Side-chain changes in a minibinder against quinol monooxygenase

The target is quinol monooxygenase from Hyphomicrobiales.

Target sequence: MREAPDIPCIRLAEIEIDPVHRDAYMAALSQEIETALRVEPGVLTLHAVPDRNDPARIVIFEMYANAEAYQAHLVTPHFQTYKAATAHMVRSLKLTELSPSR

Starting binder: LLAELAEVLKTGTEKEIISMYEGLRLLQRLRMSKDRRERRRLQRQIRRVIRRWRRIARDEGNEFYKVAAAFLQFLLDELEAKIAAEEAAEEANQ

Predicted complex (target, then binder):
């Protein structure tokens, strides 16, 4: 087993939601965030806020312990359930990498 | 707050980003802890980190640590409120 470099994985997600689904989306997102923080030690923070100027635009700050923790998050049943349940509510997703290059 | 955080992360040095990572790891350890003595120890550790970052921000004009301290303080306040409510409920059930 090789020791991986301890480089944090940092993402900024900007999500545009169909306004008709905004409340349902926020409920699903809040549940997913609570679950991830409770059960995944490698999820260091997930913090979502609506954009002040457009409540149908949600910004999520994400930090994972490393790239392996991020990949593990993507395959969790709770994340996959959330993605499947909300796919039709999302108009666009922009994901910006903020992690240090090394 | 999040817009500012994204901006400072884009320009932060590796040392600064690792420091923020370690502070958030302490916060995650606090979130996972069920032991009241360990919780108090972790809360004190996190407060010391925040004070150190605020001192660096003040003394050196460091925007990274100014934003990082505000963010970690915000998360700590939210988590402490949840912990206090949980502990109060446990005592009421005693």

All structures and outcomes here are computational predictions, unconfirmed by experiment.

1. K10A underperforms in silico against the starting design, our first template (the best design so far). In helix 1 of the binder, K10 rests against target L98, and with alanine there the complex has no reliable predicted pose. Lysine's long carbon chain may supply packing that a methyl group cannot. K10 stays.

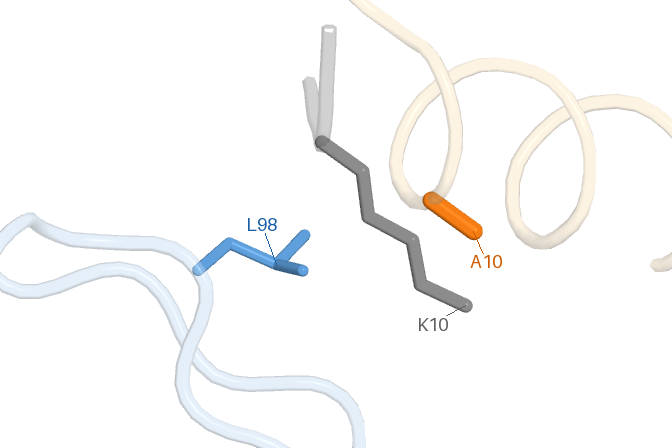
K10A beside target L98, with the old side chain in gray, the new one in orange and the target in blue. Each close-up shows one of several predicted models, with close polar atoms joined by dashes; only those that persist from model to model count as bonds in the text.

2. I18M outperforms the template in silico and is carried forward. Isoleucine at this helix 2 position has no stable contact with the target, whereas methionine reaches target P8, probably because it is longer and more flexible. Elsewhere, binder M32 picks up target P41, and binder F71 picks up target T45.

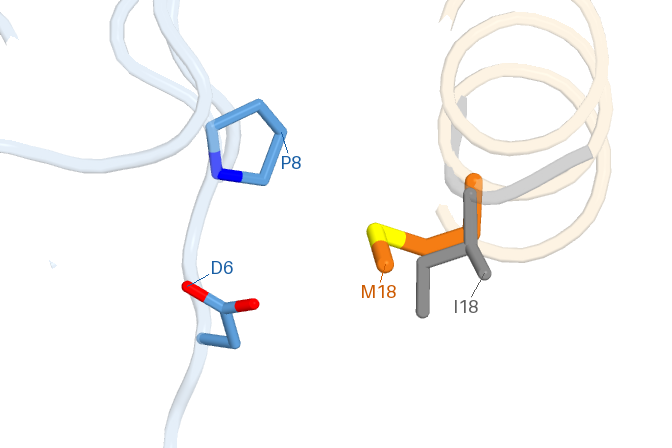
I18M with target D6 and P8.

3. Made together, Y21L and R25K underperform by a wide margin in silico. In helix 2, Y21 lies against target P8, L44 and A65 and hydrogen-bonds to the A65 backbone, while binder R25 leans on target L44. The variant cannot be placed with confidence. Leucine lacks tyrosine's ring and hydroxyl, but this step cannot separate the two changes, and neither is kept.

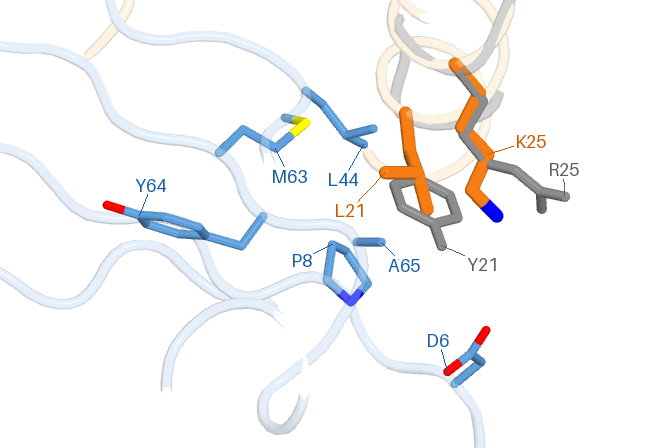
Y21L and R25K near target P8, L44, M63 and A65.

4. R31V heavily underperforms in silico and is dropped. The arginine, in helix 2, sits against target L37, and valine leaves the binder without a dependable pose. Something about arginine appears important here, though that packing alone does not explain so large a loss.

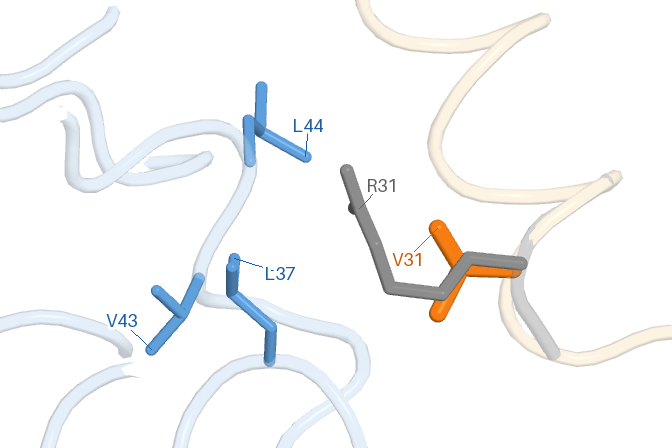
R31V overlaid on the template's pose, with target L37, V43 and L44.

5. With Q28G, the design underperforms in silico. From helix 2, the glutamine hydrogen-bonds to the backbone of target L37, E40 and V43 and nestles against P41 and L44. Glycine keeps none of these contacts. The amide seems well suited to the backbone groups available where a target helix gives way to a loop, and Q28 remains.

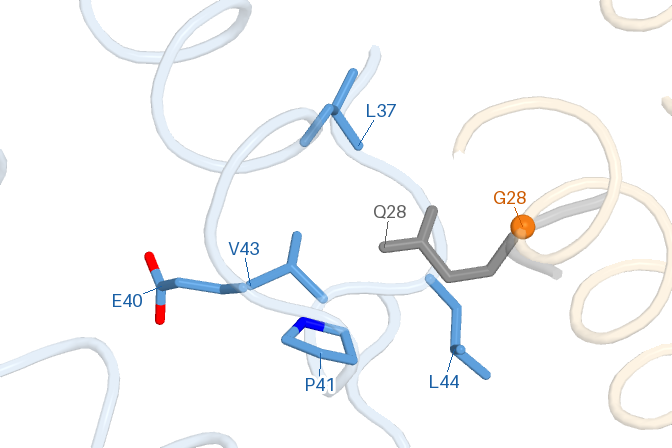
Q28G among target L37, E40, P41, V43 and L44.

6. R31M underperforms the template sharply in silico. Methionine could in principle imitate the greasy stem that arginine lays against target L37, yet no convincing pose emerges. A long, flexible side chain is apparently not enough, and the template keeps R31.

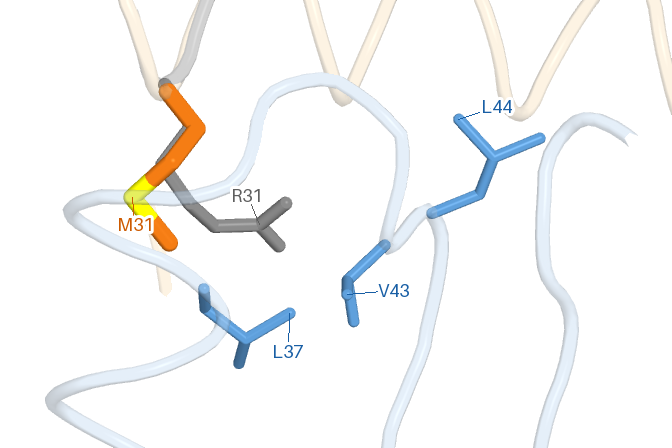
R31M overlaid on the template's pose, near target L37, V43 and L44.

7. The change M18Q underperforms in silico, so methionine stays. Glutamine gives up the packing against target P8 and only grazes D6, while binder F71 loses target T45. The two side chains are similar in length, which suggests that the proline ring favors a nonpolar partner as well as one that can reach it.

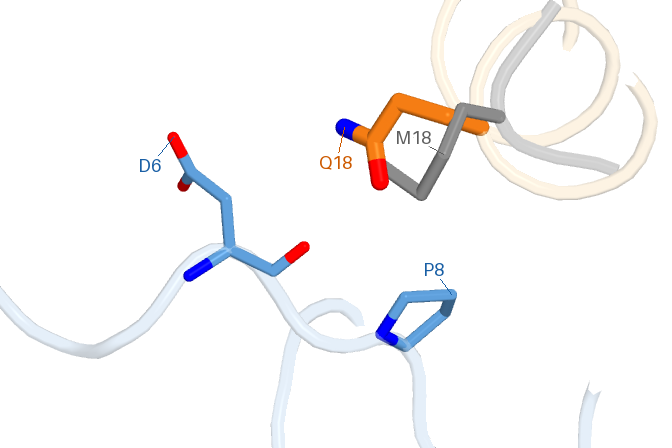
M18Q with target D6 and P8.

8. R31K greatly underperforms in silico and is set aside. Lysine preserves the positive charge and much of the length, but where arginine meets target L37, this variant has no trustworthy pose. Taken with valine and methionine, it points to a need for arginine's flat guanidinium group, although the contacts do not reveal why.

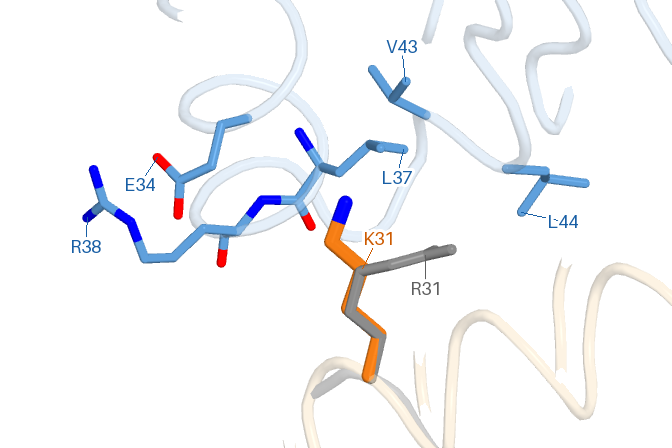
R31K overlaid on the template's pose, with target E34, L37 and R38.

9. F71Y performs on a par with the template in silico. In helix 4, F71 presses against target T45, H47 and F61. Tyrosine retains H47 and F61 and hydrogen-bonds to T45, while binder L2 loses target V59. The hydroxyl seems tolerated without bringing a net benefit, and phenylalanine stays.

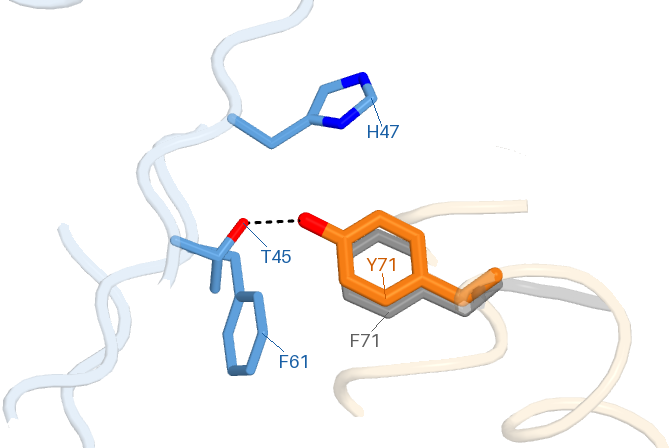
F71Y facing target T45, H47 and F61.

10. At the same position, F71V underperforms severely in silico and is discarded. Valine holds none of the ring's contacts with target T45, H47 and F61. Binder E14 and Y21 gain target P100 and M63, respectively, while binder L9 and M32 lose target I10 and R38. Since tyrosine is tolerated, a large ring is probably what spans this gap.

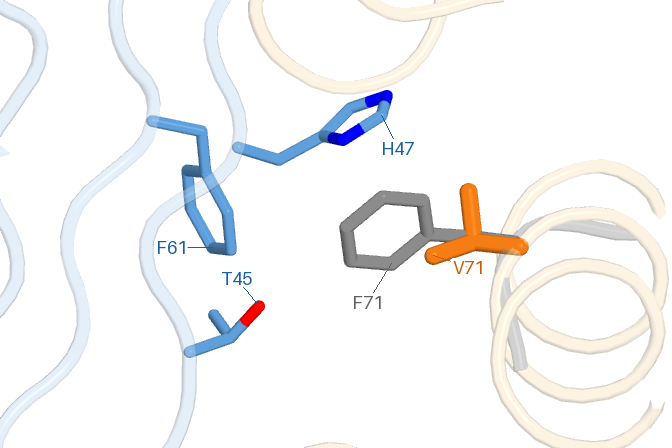
F71V facing target T45, H47 and F61.

11. Y21V underperforms markedly in silico. Valine still touches target P8 and adds M63, but it loses L44, A65 and the hydrogen bond to the A65 backbone. Tyrosine therefore matters in its own right, plausibly because its ring bridges two target loops while positioning the hydroxyl. Y21 is retained.

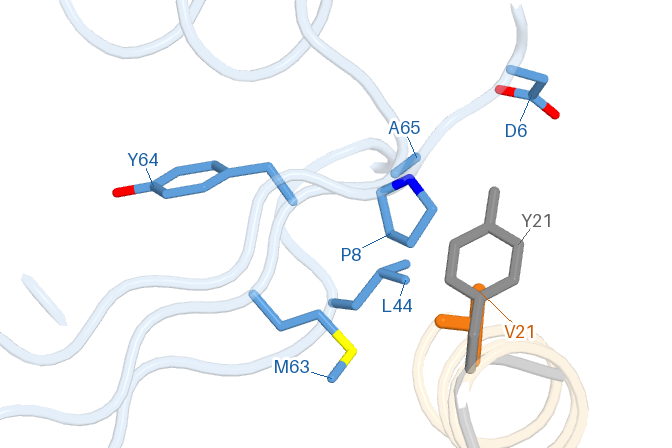
Y21V near target P8, L44, M63 and A65.

12. Combining L2S with R31I gives a design that strongly underperforms in silico. In the template, L2 of helix 1 fits against target H47, V49, V59 and F61, and binder R31 meets target L37. The variant's placement is uncertain. Small, polar serine looks ill suited to that largely hydrophobic patch, but losing R31 could explain the result by itself. Neither change is kept.

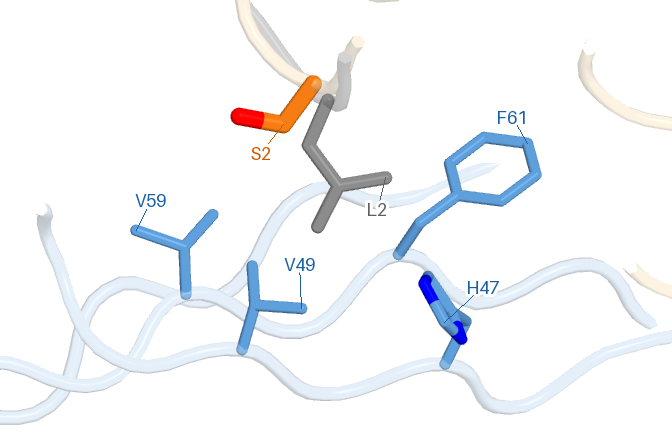
L2S overlaid on the template's pose, with target H47, V49, V59 and F61.

13. The pair L9W and R31M underperforms by a large margin in silico and is dropped. Binder L9, in helix 1, contacts target I10 and F61, and binder R31 contacts target L37, but the variant yields no reliable arrangement. Because R31M alone is already very costly, this step says little about whether tryptophan fits.

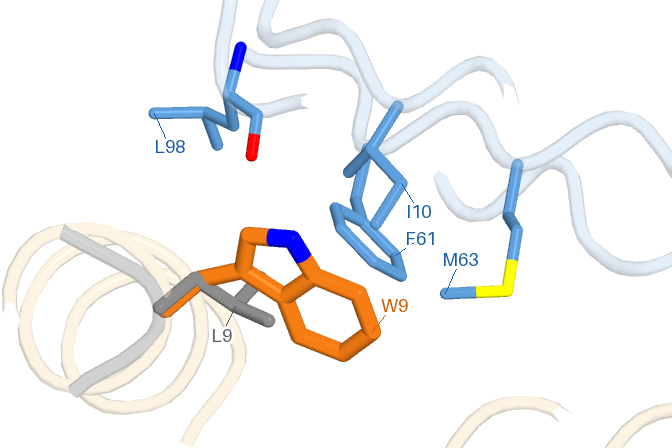
L9W overlaid on the template's pose, with target I10, F61, M63 and L98.

14. L2M and I17M together outperform the template in silico, and both are adopted. Binder M2 keeps target V49, V59 and F61 and trades H47 for I60. In helix 2, position 17 switches from target P100 to I10. Binder Y21 gains target M63, while binder L9 and F71 lose target I10 and T45, respectively. Flexible methionines may settle more easily onto the target's strands, but neither change can be credited alone.

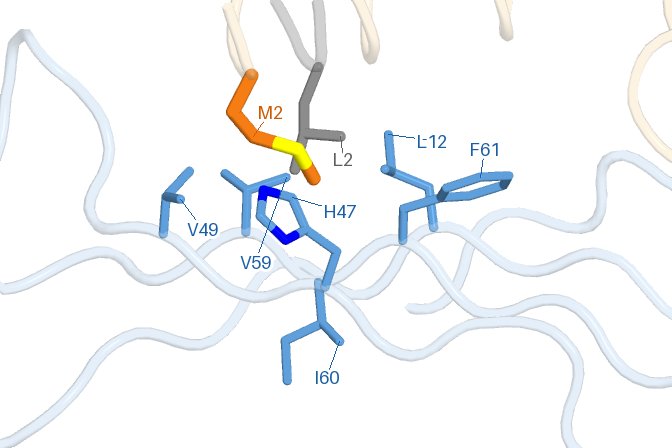
L2M with target H47, V49, V59, I60 and F61.

15. L24H outperforms in silico and joins the template. Leucine at this helix 2 position lies against target T45, F61 and M63. Histidine lets go of F61, keeps the other packing and adds a hydrogen bond to T45. Binder F71 also regains target T45, while binder Y21 loses target M63. A polar ring likely suits a spot where a threonine hydroxyl borders hydrophobic surface.

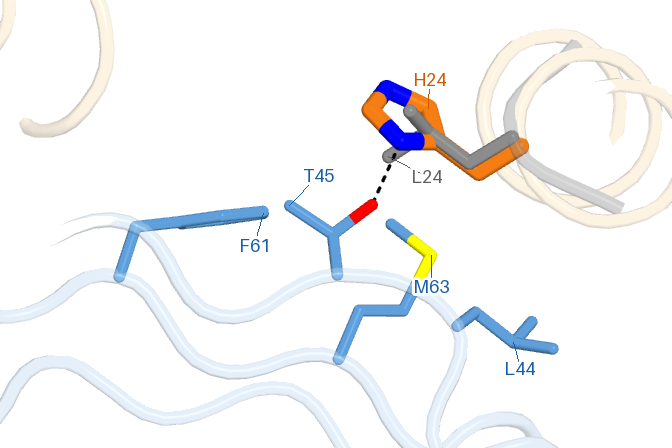
L24H with target L44, T45, F61 and M63.

16. F74M roughly matches the template in silico and is not adopted. Both side chains reach from helix 4 to target H47, so this contact does not seem to require an aromatic ring.

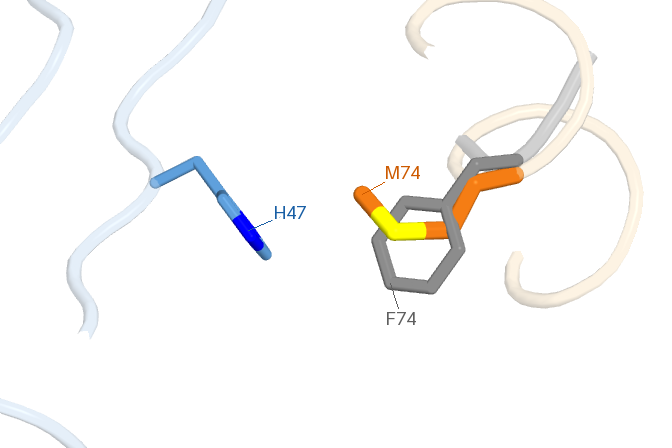
F74M beside target H47.

17. With G12M, the design outperforms in silico and becomes the template. Glycine, in the loop after helix 1, makes no lasting contact. Methionine lies against target L98 and S99, and its backbone hydrogen-bonds to that of S101. Nearby, the backbone of binder T11 also bonds to target S101, and binder E14 meets target P100 and pairs backbones with R102. Binder M18 loses target P8. The new side chain may anchor the loop so that the two main chains line up.

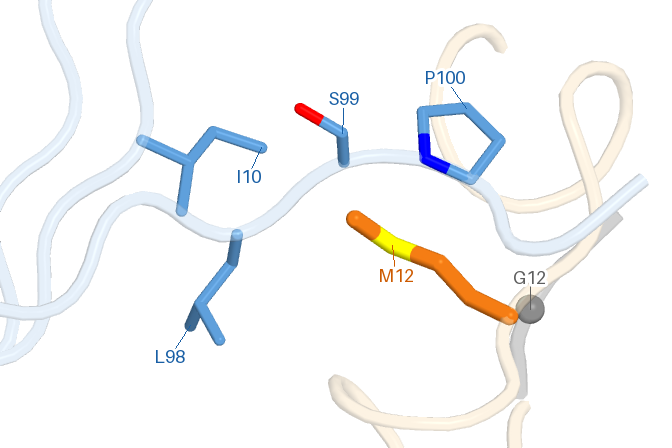
G12M with target I10, L98, S99 and P100.

18. K10H comes out about level in silico, leaving the template unchanged. By now binder K10 only brushes target S101. Histidine rests on target L98 instead, and binder E14 loses its backbone bond to target R102. Given the earlier alanine result, side-chain bulk may matter more here than charge, though the templates differ.

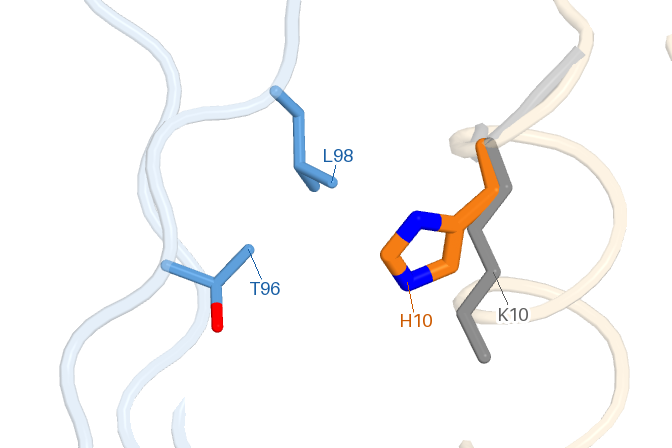
K10H near target T96 and L98.

The best design overall is the one from step 17. It carries L2M, G12M, I17M, I18M and L24H, far outperforms the start in silico, and has a confidently predicted interface.

Final binder: LMAELAEVLKTMTEKEMMSMYEGHRLLQRLRMSKDRRERRRLQRQIRRVIRRWRRIARDEGNEFYKVAAAFLQFLLDELEAKIAAEEAAEEANQ

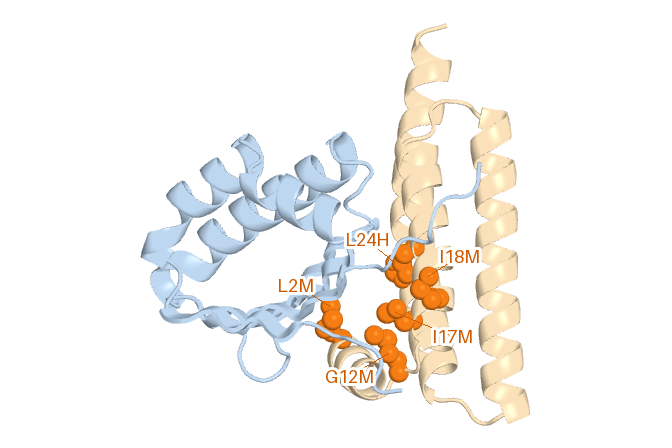
The final complex, with the target in pale blue, the binder in pale orange and the side chains that differ from the start as orange spheres.

Against this target, the predictions favor hydrophobic cover for the strands around I10, V49, V59, F61 and M63. The binder supplies it with M2, L5, L9, M17, M20 and an aromatic ring at 71, where phenylalanine and tyrosine fare alike. Methionine is also favored at binder position 12, beside the target's C-terminal stretch, and at 18, although its contact with target P8 does not persist.

Along helix 2, the predictions favor side chains that both pack and hydrogen-bond: tyrosine at 21 for the backbone of target A65, histidine at 24 for target T45, and glutamine at 28 for the backbone of target L37, E40 and V43. Position 31 calls for arginine, with even lysine a poor substitute, whereas positions 10 and 74 allow some variation. For strong predicted binding, avoid replacing R31, putting glutamine at 18, or cutting positions 10, 21, 28 and 71 down to small residues.